A binder for this site has to cover exposed hydrophobic side chains on a set of strands and loops, while also providing hydrogen-bond partners for the polar groups it buries alongside them. The target is an archaeal transcriptional regulator of the Lrp/AsnC family, and the binder is a nanobody.

Target sequence: MITCYVLINVESKHEEQVFKELYALKEVEGIQEVFGQYDIIIKTSAENITTLRKQVIEKIRGVRGVLHSTTLITAEGGR

Starting nanobody: QVQLQQSGGGLVQAGGSLRLSCAASGRTSDILYAGWFRQAPGKEREFVGGILWLIGELTYADSVRGRFTISRDDAKATVYLQMNSLKPEDTAVYYCATPLWILKSSPRPANIIWGQGTQVTVSS

Backbone model:
């Protein structure tokens, strides 16, 4: 099981709609709004890299209003 | 649960420096972002700057860029705000804050933890 964080930039005027759609994805375990260069952070997990890309990242990037996403993969347990 | 304890602050002359601290306790491994905000009397609370903990990315409001610096101590789960070249308009109560995860497994109504606030007063 791989834990990852997805850092998301959102198109202006789509913030509420994007947040709601991302929260509705069952693959999303946690979500936060943040300040600064990124708008939203997502916490998610997948069995492996292939599953992560195909079943999670593609769904996130498919939400209308998501401009960019950057995925961070951490060792299990984080630090 | 996470608690934030602020320290530092006080009275300083224009041009001076102060360092604020914000120490987290509780489930500190869940901290992914920490922000600094300030509220002057009669004004709205405004963003000062913040750090995305996981990658160390720093962001500053235009009004403080170049004068304020954010740093952290991972071992102590503490974020700092170093304020240099202080001006009277920097006078405010300063707050640190960390957004809580909105978790599907444990939904909660409140999702931002705030420190107690620290007064900074800059005299001319």
């Amino acid at each position: 099981m791989i834990t990852c964080y997805v850092l998301i930039n959102v198109e202006s005027k789509h913030e509420e709609q994007v947040f709601k759609e991302l929260y509705a994805l069952k693959e999303v375990e946690g979500i936060q709004e943040v300040f600064g260069q990124y708008d939203i952070i997502i916490k998610t997990s997948a069995e492996n890299i292939t599953t992560l890309r195909k079943q999670v990242i593609e769904k996130i990037r498919g939400v209308r209003g998501v401009l960019h996403s950057t995925t961070l993969i951490t060792a299990e347990g984080g630090r | 649960q996470v608690q934030l304890q602020q320290s530092g602050g006080g009275l300083v002359q224009a041009g001076g420096s102060l360092r604020l601290s914000c120490a987290a306790s509780g489930r500190t491994s869940d901290i992914l972002y920490a922000g600094w905000f300030r509220q002057a009397p009669g004004k709205e609370r405004e963003f000062v700057g913040g750090i995305l903990w996981l990658i160390g990315e720093l962001t500053y409001a235009d009004s403080v860029r170049g004068r304020f610096t954010i740093s952290r101590d991972d071992a102590k789960a503490t974020v700092y705000l170093q304020m240099n070249s202080l001006k009277p308009e920097d006078t405010a109560v300063y707050y640190c804050a960390t957004p809580l995860w909105i978790l599907k497994s444990s939904p909660r109504p409140a999702n931002i933890i705030w420190g107690q606030g620290t007064q900074v007063t800059v005299s001319s």

Residues are numbered sequentially along each chain, not by an antibody scheme. Every structure and every binding outcome here is computed, not measured.

At the start, the binder's Y33, F37 and F47 gather around target F35, while CDR2 reaches target Y5, L72 and the loop from G36 to Y38. In CDR3, W101 lies against target Y5, G30, I31, I41, I42 and K43. Each mutant is built on the running best, initially this starting design, and compared with it.

## Mutant 1: L54N and K104A

L54N makes a CDR2 leucine polar where it rests on target Y5 and L72. K104A trims a CDR3 lysine that lies against target Y23, hydrogen-bonds to the backbone of Y23 and L25, and pairs its own backbone with that of E29.

Predicted binding is weaker, and the model cannot place the mutant reliably. Either lost hydrophobic contact or lost hydrogen bonds could be responsible, and neither edit is kept.

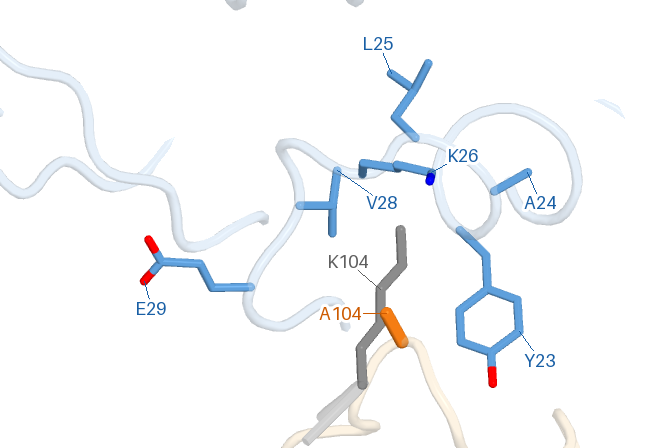
K104A beside target Y23, L25 and E29, with the old side chain gray, the new one orange and target residues blue. Each close-up shows one of several predicted models, with close polar atoms joined by dashes; only those that persist from model to model count as bonds in the text.

## Mutant 2: K104L

K104L alone replaces the lysine that bonds to the backbone of target Y23 and L25 with a sizeable nonpolar residue.

This mutant underperforms in silico and is dropped. It has no trustworthy pose, but a plausible cost is that leucine's side chain offers nothing to the backbone groups at the end of the target helix.

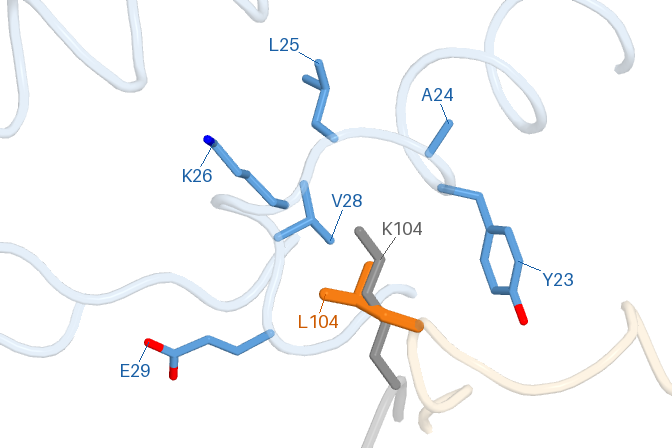
K104L with target Y23, L25 and E29.

## Mutant 3: I102R and L103V

In CDR3, I102R alters a residue that touches target I31 and pairs with its backbone. L103V shortens a neighbour that only grazes target E29 and G30.

Computed binding is about level, so the starting design stays. R102 keeps both interactions with target I31 and also reaches F19 and Y23, while the backbone of V103 bonds to target Y23. Some CDR2 contacts appear and others disappear. Position 102 may be tolerant because its hydrogen bond uses the main chain.

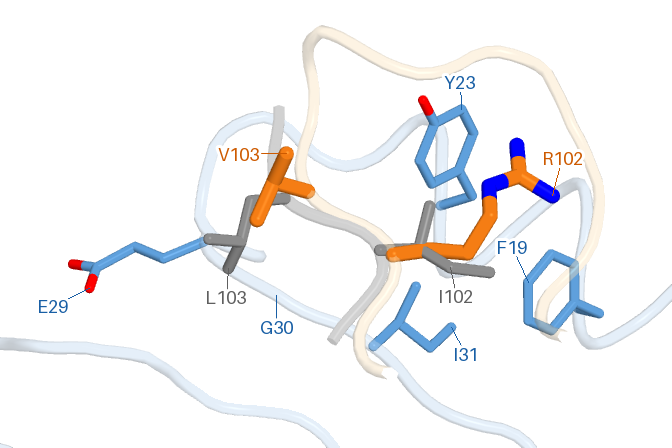
I102R and L103V among target F19, Y23, E29, G30 and I31.

## Mutant 4: L103I and K104P

L103I reshapes the side chain skimming target E29 and G30. K104P removes both the amine that bonds to target Y23 and L25 and the residue's backbone NH.

The model finds this mutant about as likely to bind, and it is not adopted. I103 remains peripheral. P104 loses the pairing with target E29, but sits against Y23 and V28 and bonds to Y23 through its backbone. Binder E57 also gains hydrogen bonds to target Q37 and Y38. These contacts may compensate for the lysine, whose charge appears dispensable here.

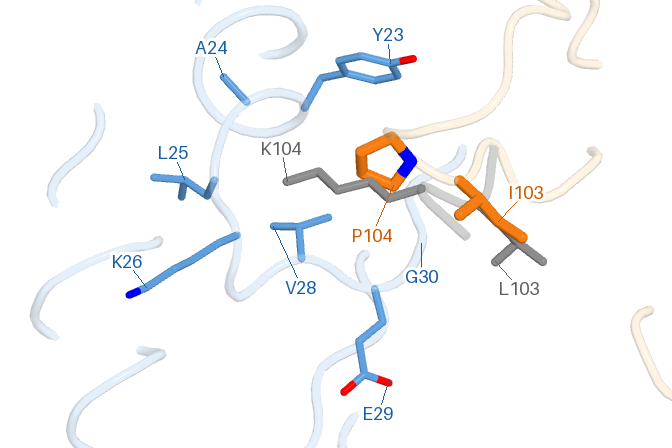
K104P and L103I near target Y23, V28, E29 and G30.

## Mutant 5: Y33F and A110P

Y33F takes the hydroxyl off a CDR1 tyrosine that contacts target V34 and F35 and bonds to the F35 backbone. A110P changes a CDR3 residue with no lasting target contact.

Predicted binding hardly moves, and the running best is unchanged. F33 keeps the ring contacts without the hydrogen bond, P110 stays off the target, and binder I112 now meets target F35. The ring seems to matter more than its hydroxyl.

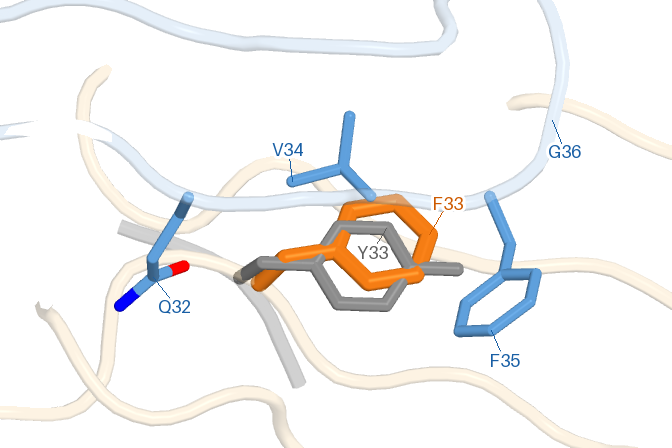
Y33F next to target V34 and F35.

## Mutant 6: L52V and K104I

L52V shrinks a CDR2 residue in faint contact with target L7, Y38 and I41. K104I puts a branched hydrocarbon in place of the lysine at target Y23, L25 and E29.

Computed binding goes down, no dependable pose emerges, and both edits are discarded. The resemblance to K104L casts suspicion on position 104, although L52V may contribute.

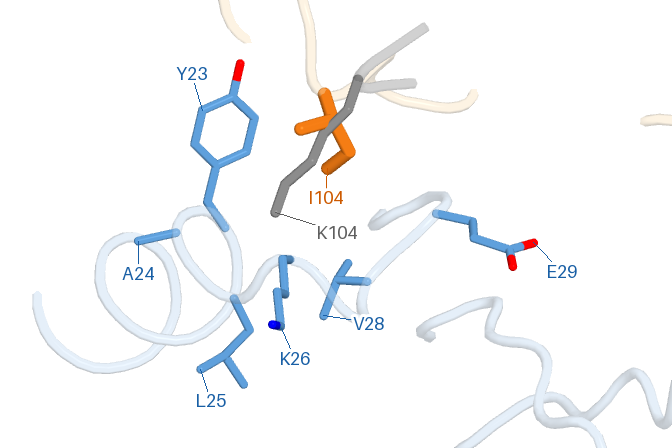
K104I and the target stretch around Y23, L25 and E29.

## Mutant 7: L54F and I102L

L54F brings an aromatic ring to the leucine's place on target Y5 and L72. I102L moves the branch point of the side chain on target I31.

In silico the result is roughly a tie, so neither edit carries forward. F54 has the same partners as before, and L102 adds target F19 and Y23 while preserving the backbone pairing. As in the mutant with R102, reaching this helix comes with no clear gain.

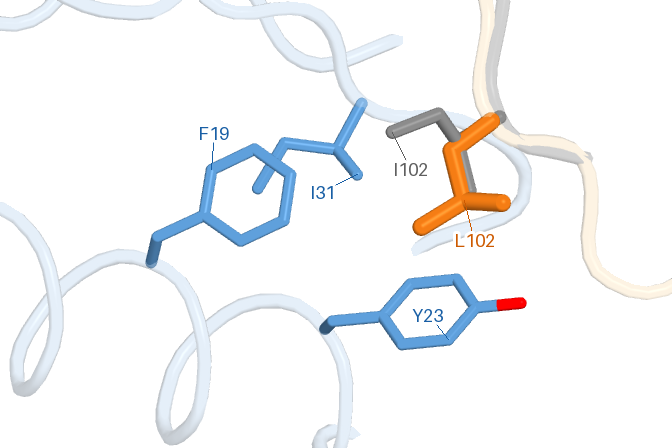
I102L with target F19, Y23 and I31.

## Mutant 8: K104D

K104D shortens the side chain that bonds to the backbone of target Y23 and L25, and reverses its charge.

By the model, this mutant is less likely to bind, and it is set aside. Its contacts are uncertain. A carboxylate cannot donate hydrogen bonds to backbone carbonyls, and it may also be repelled by target E29.

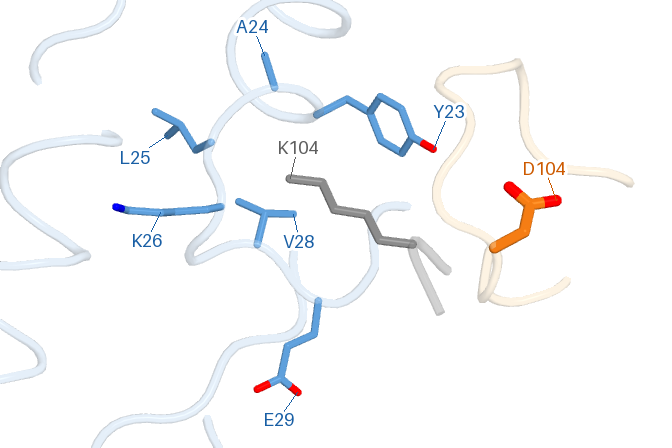
K104D laid onto the earlier design's pose, beside target Y23, L25 and E29.

## Mutant 9: P99L and L103Y

P99L replaces a CDR3 proline that rests on target Q32. L103Y enlarges the residue that brushes target E29 and G30.

The pair outperforms the starting design in silico and becomes the running best. L99 lies against target V34 and F35, and Y103 settles onto target G30, although binder I55 leaves target L72. Leucine plausibly covers the hydrophobic patch better, while glycine leaves room for a flat ring to approach the strand. Either edit, or both, could supply the gain.

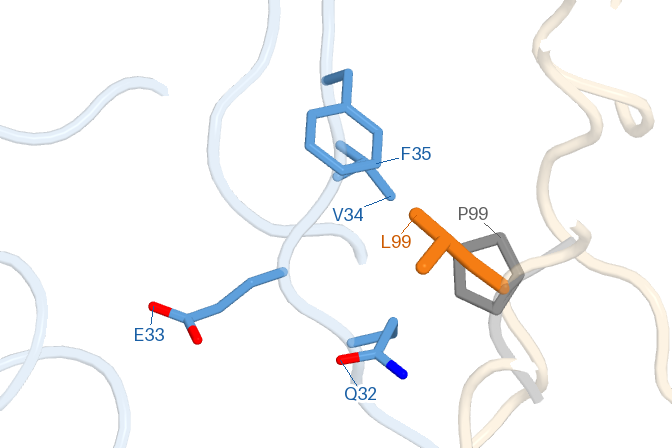
P99L alongside target Q32, V34 and F35.

## Mutant 10: Y33F and A110P

Y33F and A110P return on the new background. Here binder Y33 touches only target F35, without its earlier hydrogen bond, and A110 still has no stable partner.

Predicted binding is stronger, and both edits join the running best. F33 stays on target F35, P110 makes no steady contact, and binder I55 regains target L72. Shedding an unpaired hydroxyl may ease burial, or proline may stiffen CDR3. The same pair was neutral earlier, so an edit's value can depend on the surrounding sequence.

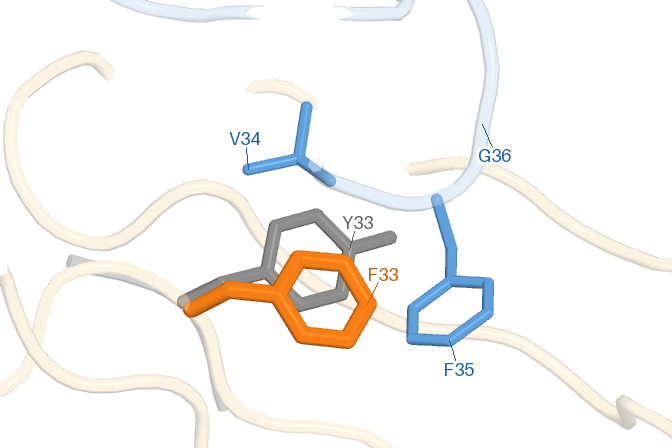
Y33F with target V34, F35 and G36.

## Mutant 11: Y103P

Y103P exchanges the aromatic ring on target G30 for proline.

Computed binding falls sharply, with no reliable placement of the binder, so tyrosine stays. Besides removing the ring, proline may distort the loop between binder I102 and K104, both of which pair with the target backbone.

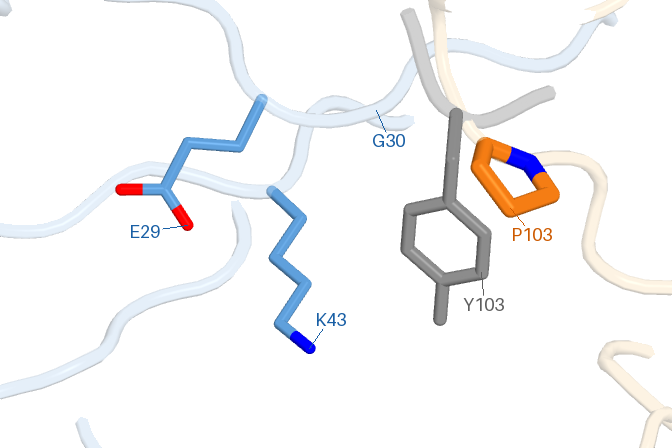
Y103P near target E29, G30 and K43.

## Mutant 12: T59V and Y103V

T59V swaps a hydroxyl for a methyl on the CDR2 residue touching target G36. Y103V puts a small branched side chain where the ring meets target G30.

This mutant underperforms by a wide margin in silico and is not kept. The model offers no convincing complex. Loss of the ring is a likely cause, but this pair cannot separate it from T59V.

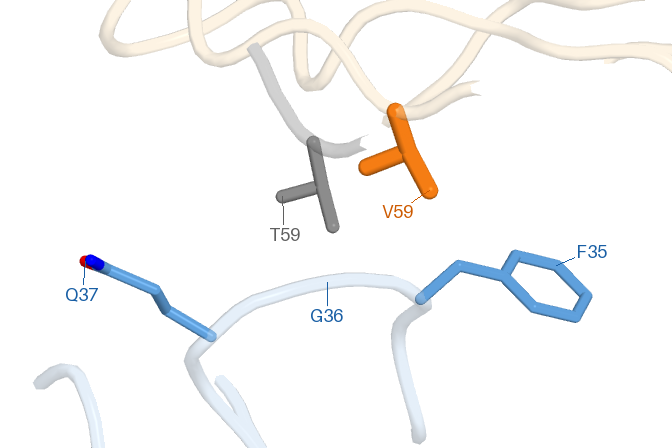
T59V beside target F35, G36 and Q37.

## Mutant 13: K104T

K104T substitutes a short polar residue for the lysine that engages target Y23, L25 and E29.

Predicted binding is essentially unchanged, and the running best retains lysine. T104 contacts target Y23 and V28, bonds to the V28 backbone and preserves the pairing with E29, while binder Y103 loses its contact with target G30. Like proline, threonine finds another hydrogen bond in this stretch, which may explain why both are tolerated.

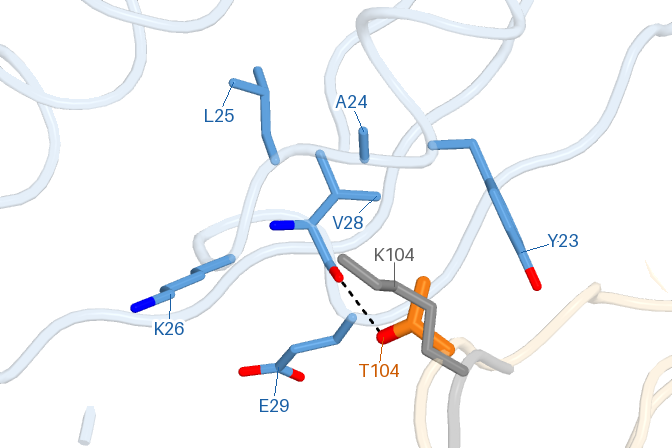
K104T among target Y23, V28 and E29.

## Mutant 14: L52N

L52N places an amide of similar size at a CDR2 leucine that, in the running best, leans on target I41.

Computed binding goes up, making this the new running best. N52 itself only grazes target V34 and I41, but its neighbours shift. Binder L54 gains target I41, I55 moves from target L72 to Y38, and E57 trades its contact with target Y38 for a hydrogen bond to the Q37 backbone. The benefit is probably indirect, through the way CDR2 sits.

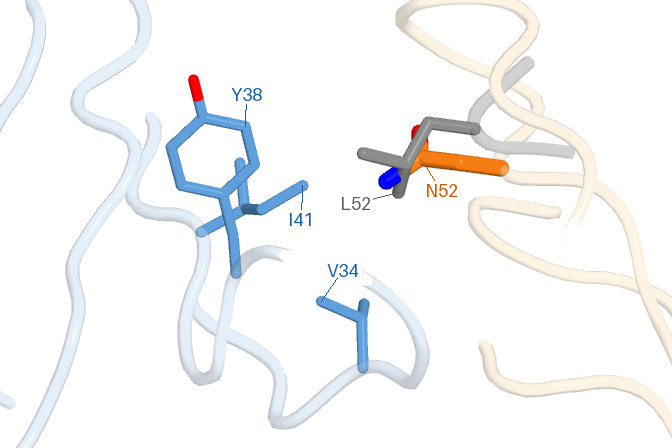
L52N with target V34, Y38 and I41.

## Mutant 15: L32Y and L99S

L32Y enlarges a CDR1 leucine nestled against target Q32, V34 and I41. L99S makes the CDR3 residue on target Q32, V34 and F35 small and polar.

The model rates this mutant far less likely to bind and leaves its pose unresolved, so both leucines stay. Tyrosine may crowd the patch around target V34, serine may leave it uncovered, or both.

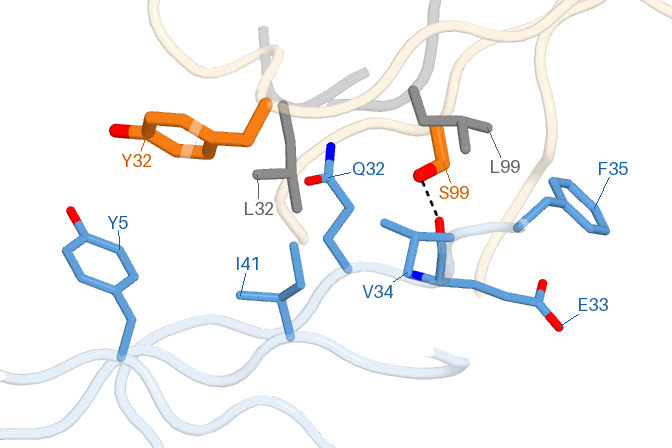
L99S and L32Y around target Q32, V34, F35 and I41.

## Mutant 16: L32W and L54A

L32W puts a still larger ring at the leucine touching target Q32, V34 and I41. L54A cuts back the side chain on target Y5 and I41.

Predicted binding is much weaker, and the mutant is discarded without a credible pose. Crowding at binder position 32 and lost hydrophobic cover at 54 are both possible causes.

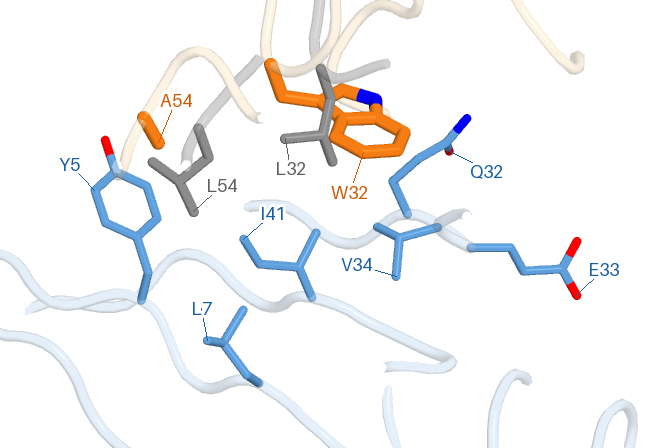
L32W and L54A near target Y5, Q32, V34 and I41.

## Mutant 17: Y103V

Y103V, now alone, removes the ring that lies on target G30.

Computed binding drops steeply, and tyrosine is retained. V103 merely brushes target E29, and binder K104 loses its backbone pairing with that residue. Valine was tolerated alongside I102R in the starting design, so the dependence on tyrosine seems specific to the later loop. Since the G30 contact disappears harmlessly with K104T, the ring may matter chiefly by supporting the loop's shape.

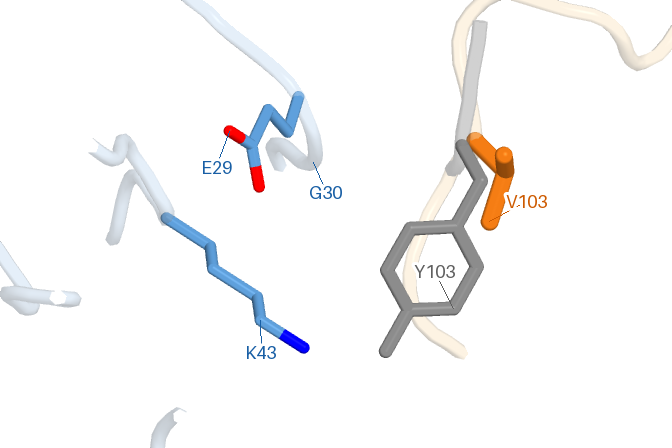
Y103V beside target E29, G30 and K43.

## The resulting design

The best design overall is mutant 14, carrying Y33F, L52N, P99L, L103Y and A110P. Its predicted binding is far stronger than that of the start, and its interface is modelled with confidence.

Final nanobody: QVQLQQSGGGLVQAGGSLRLSCAASGRTSDILFAGWFRQAPGKEREFVGGINWLIGELTYADSVRGRFTISRDDAKATVYLQMNSLKPEDTAVYYCATLLWIYKSSPRPPNIIWGQGTQVTVSS

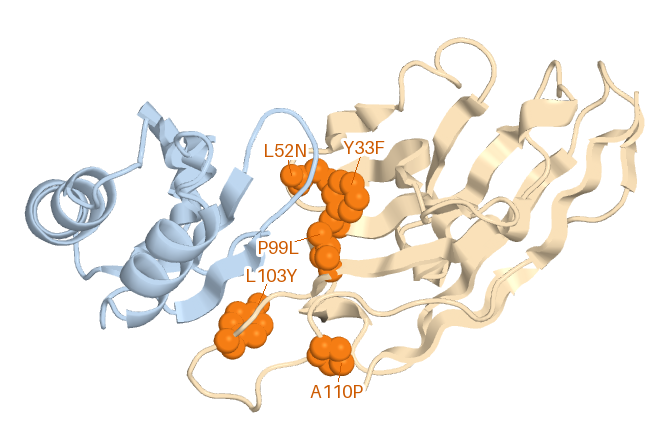
The whole final complex, with the target pale blue, the binder pale orange and side chains that differ from the start as orange spheres.

## What this target wants

The predictions favor fitted hydrophobic cover over target V34, F35 and I41: leucines at binder positions 32, 54 and 99, and phenylalanines at 33 and 37. Large rings at 32, paired with small residues at 54 or 99, are strongly disfavored. In CDR2, the model prefers asparagine to leucine at 52, with I55, E57 and T59 lining the target loop from G36 to Y38.

They also favor a CDR3 that pairs with the backbone of target I31 and E29 through binder positions 102 and 104. Binder W101 makes broad contact, though no mutant tests it. Position 102 accepts isoleucine, leucine or arginine in the combinations tried. In the final loop, 103 is best left as tyrosine, avoiding valine and proline, while the benefit of P110 cannot be separated from that of F33.

At binder position 104, the predictions favor a residue that both rests on target Y23 and finds a hydrogen bond nearby, as lysine, threonine and proline do. Leucine and aspartate are best avoided there, and probably alanine and isoleucine too, although those appear only alongside other edits.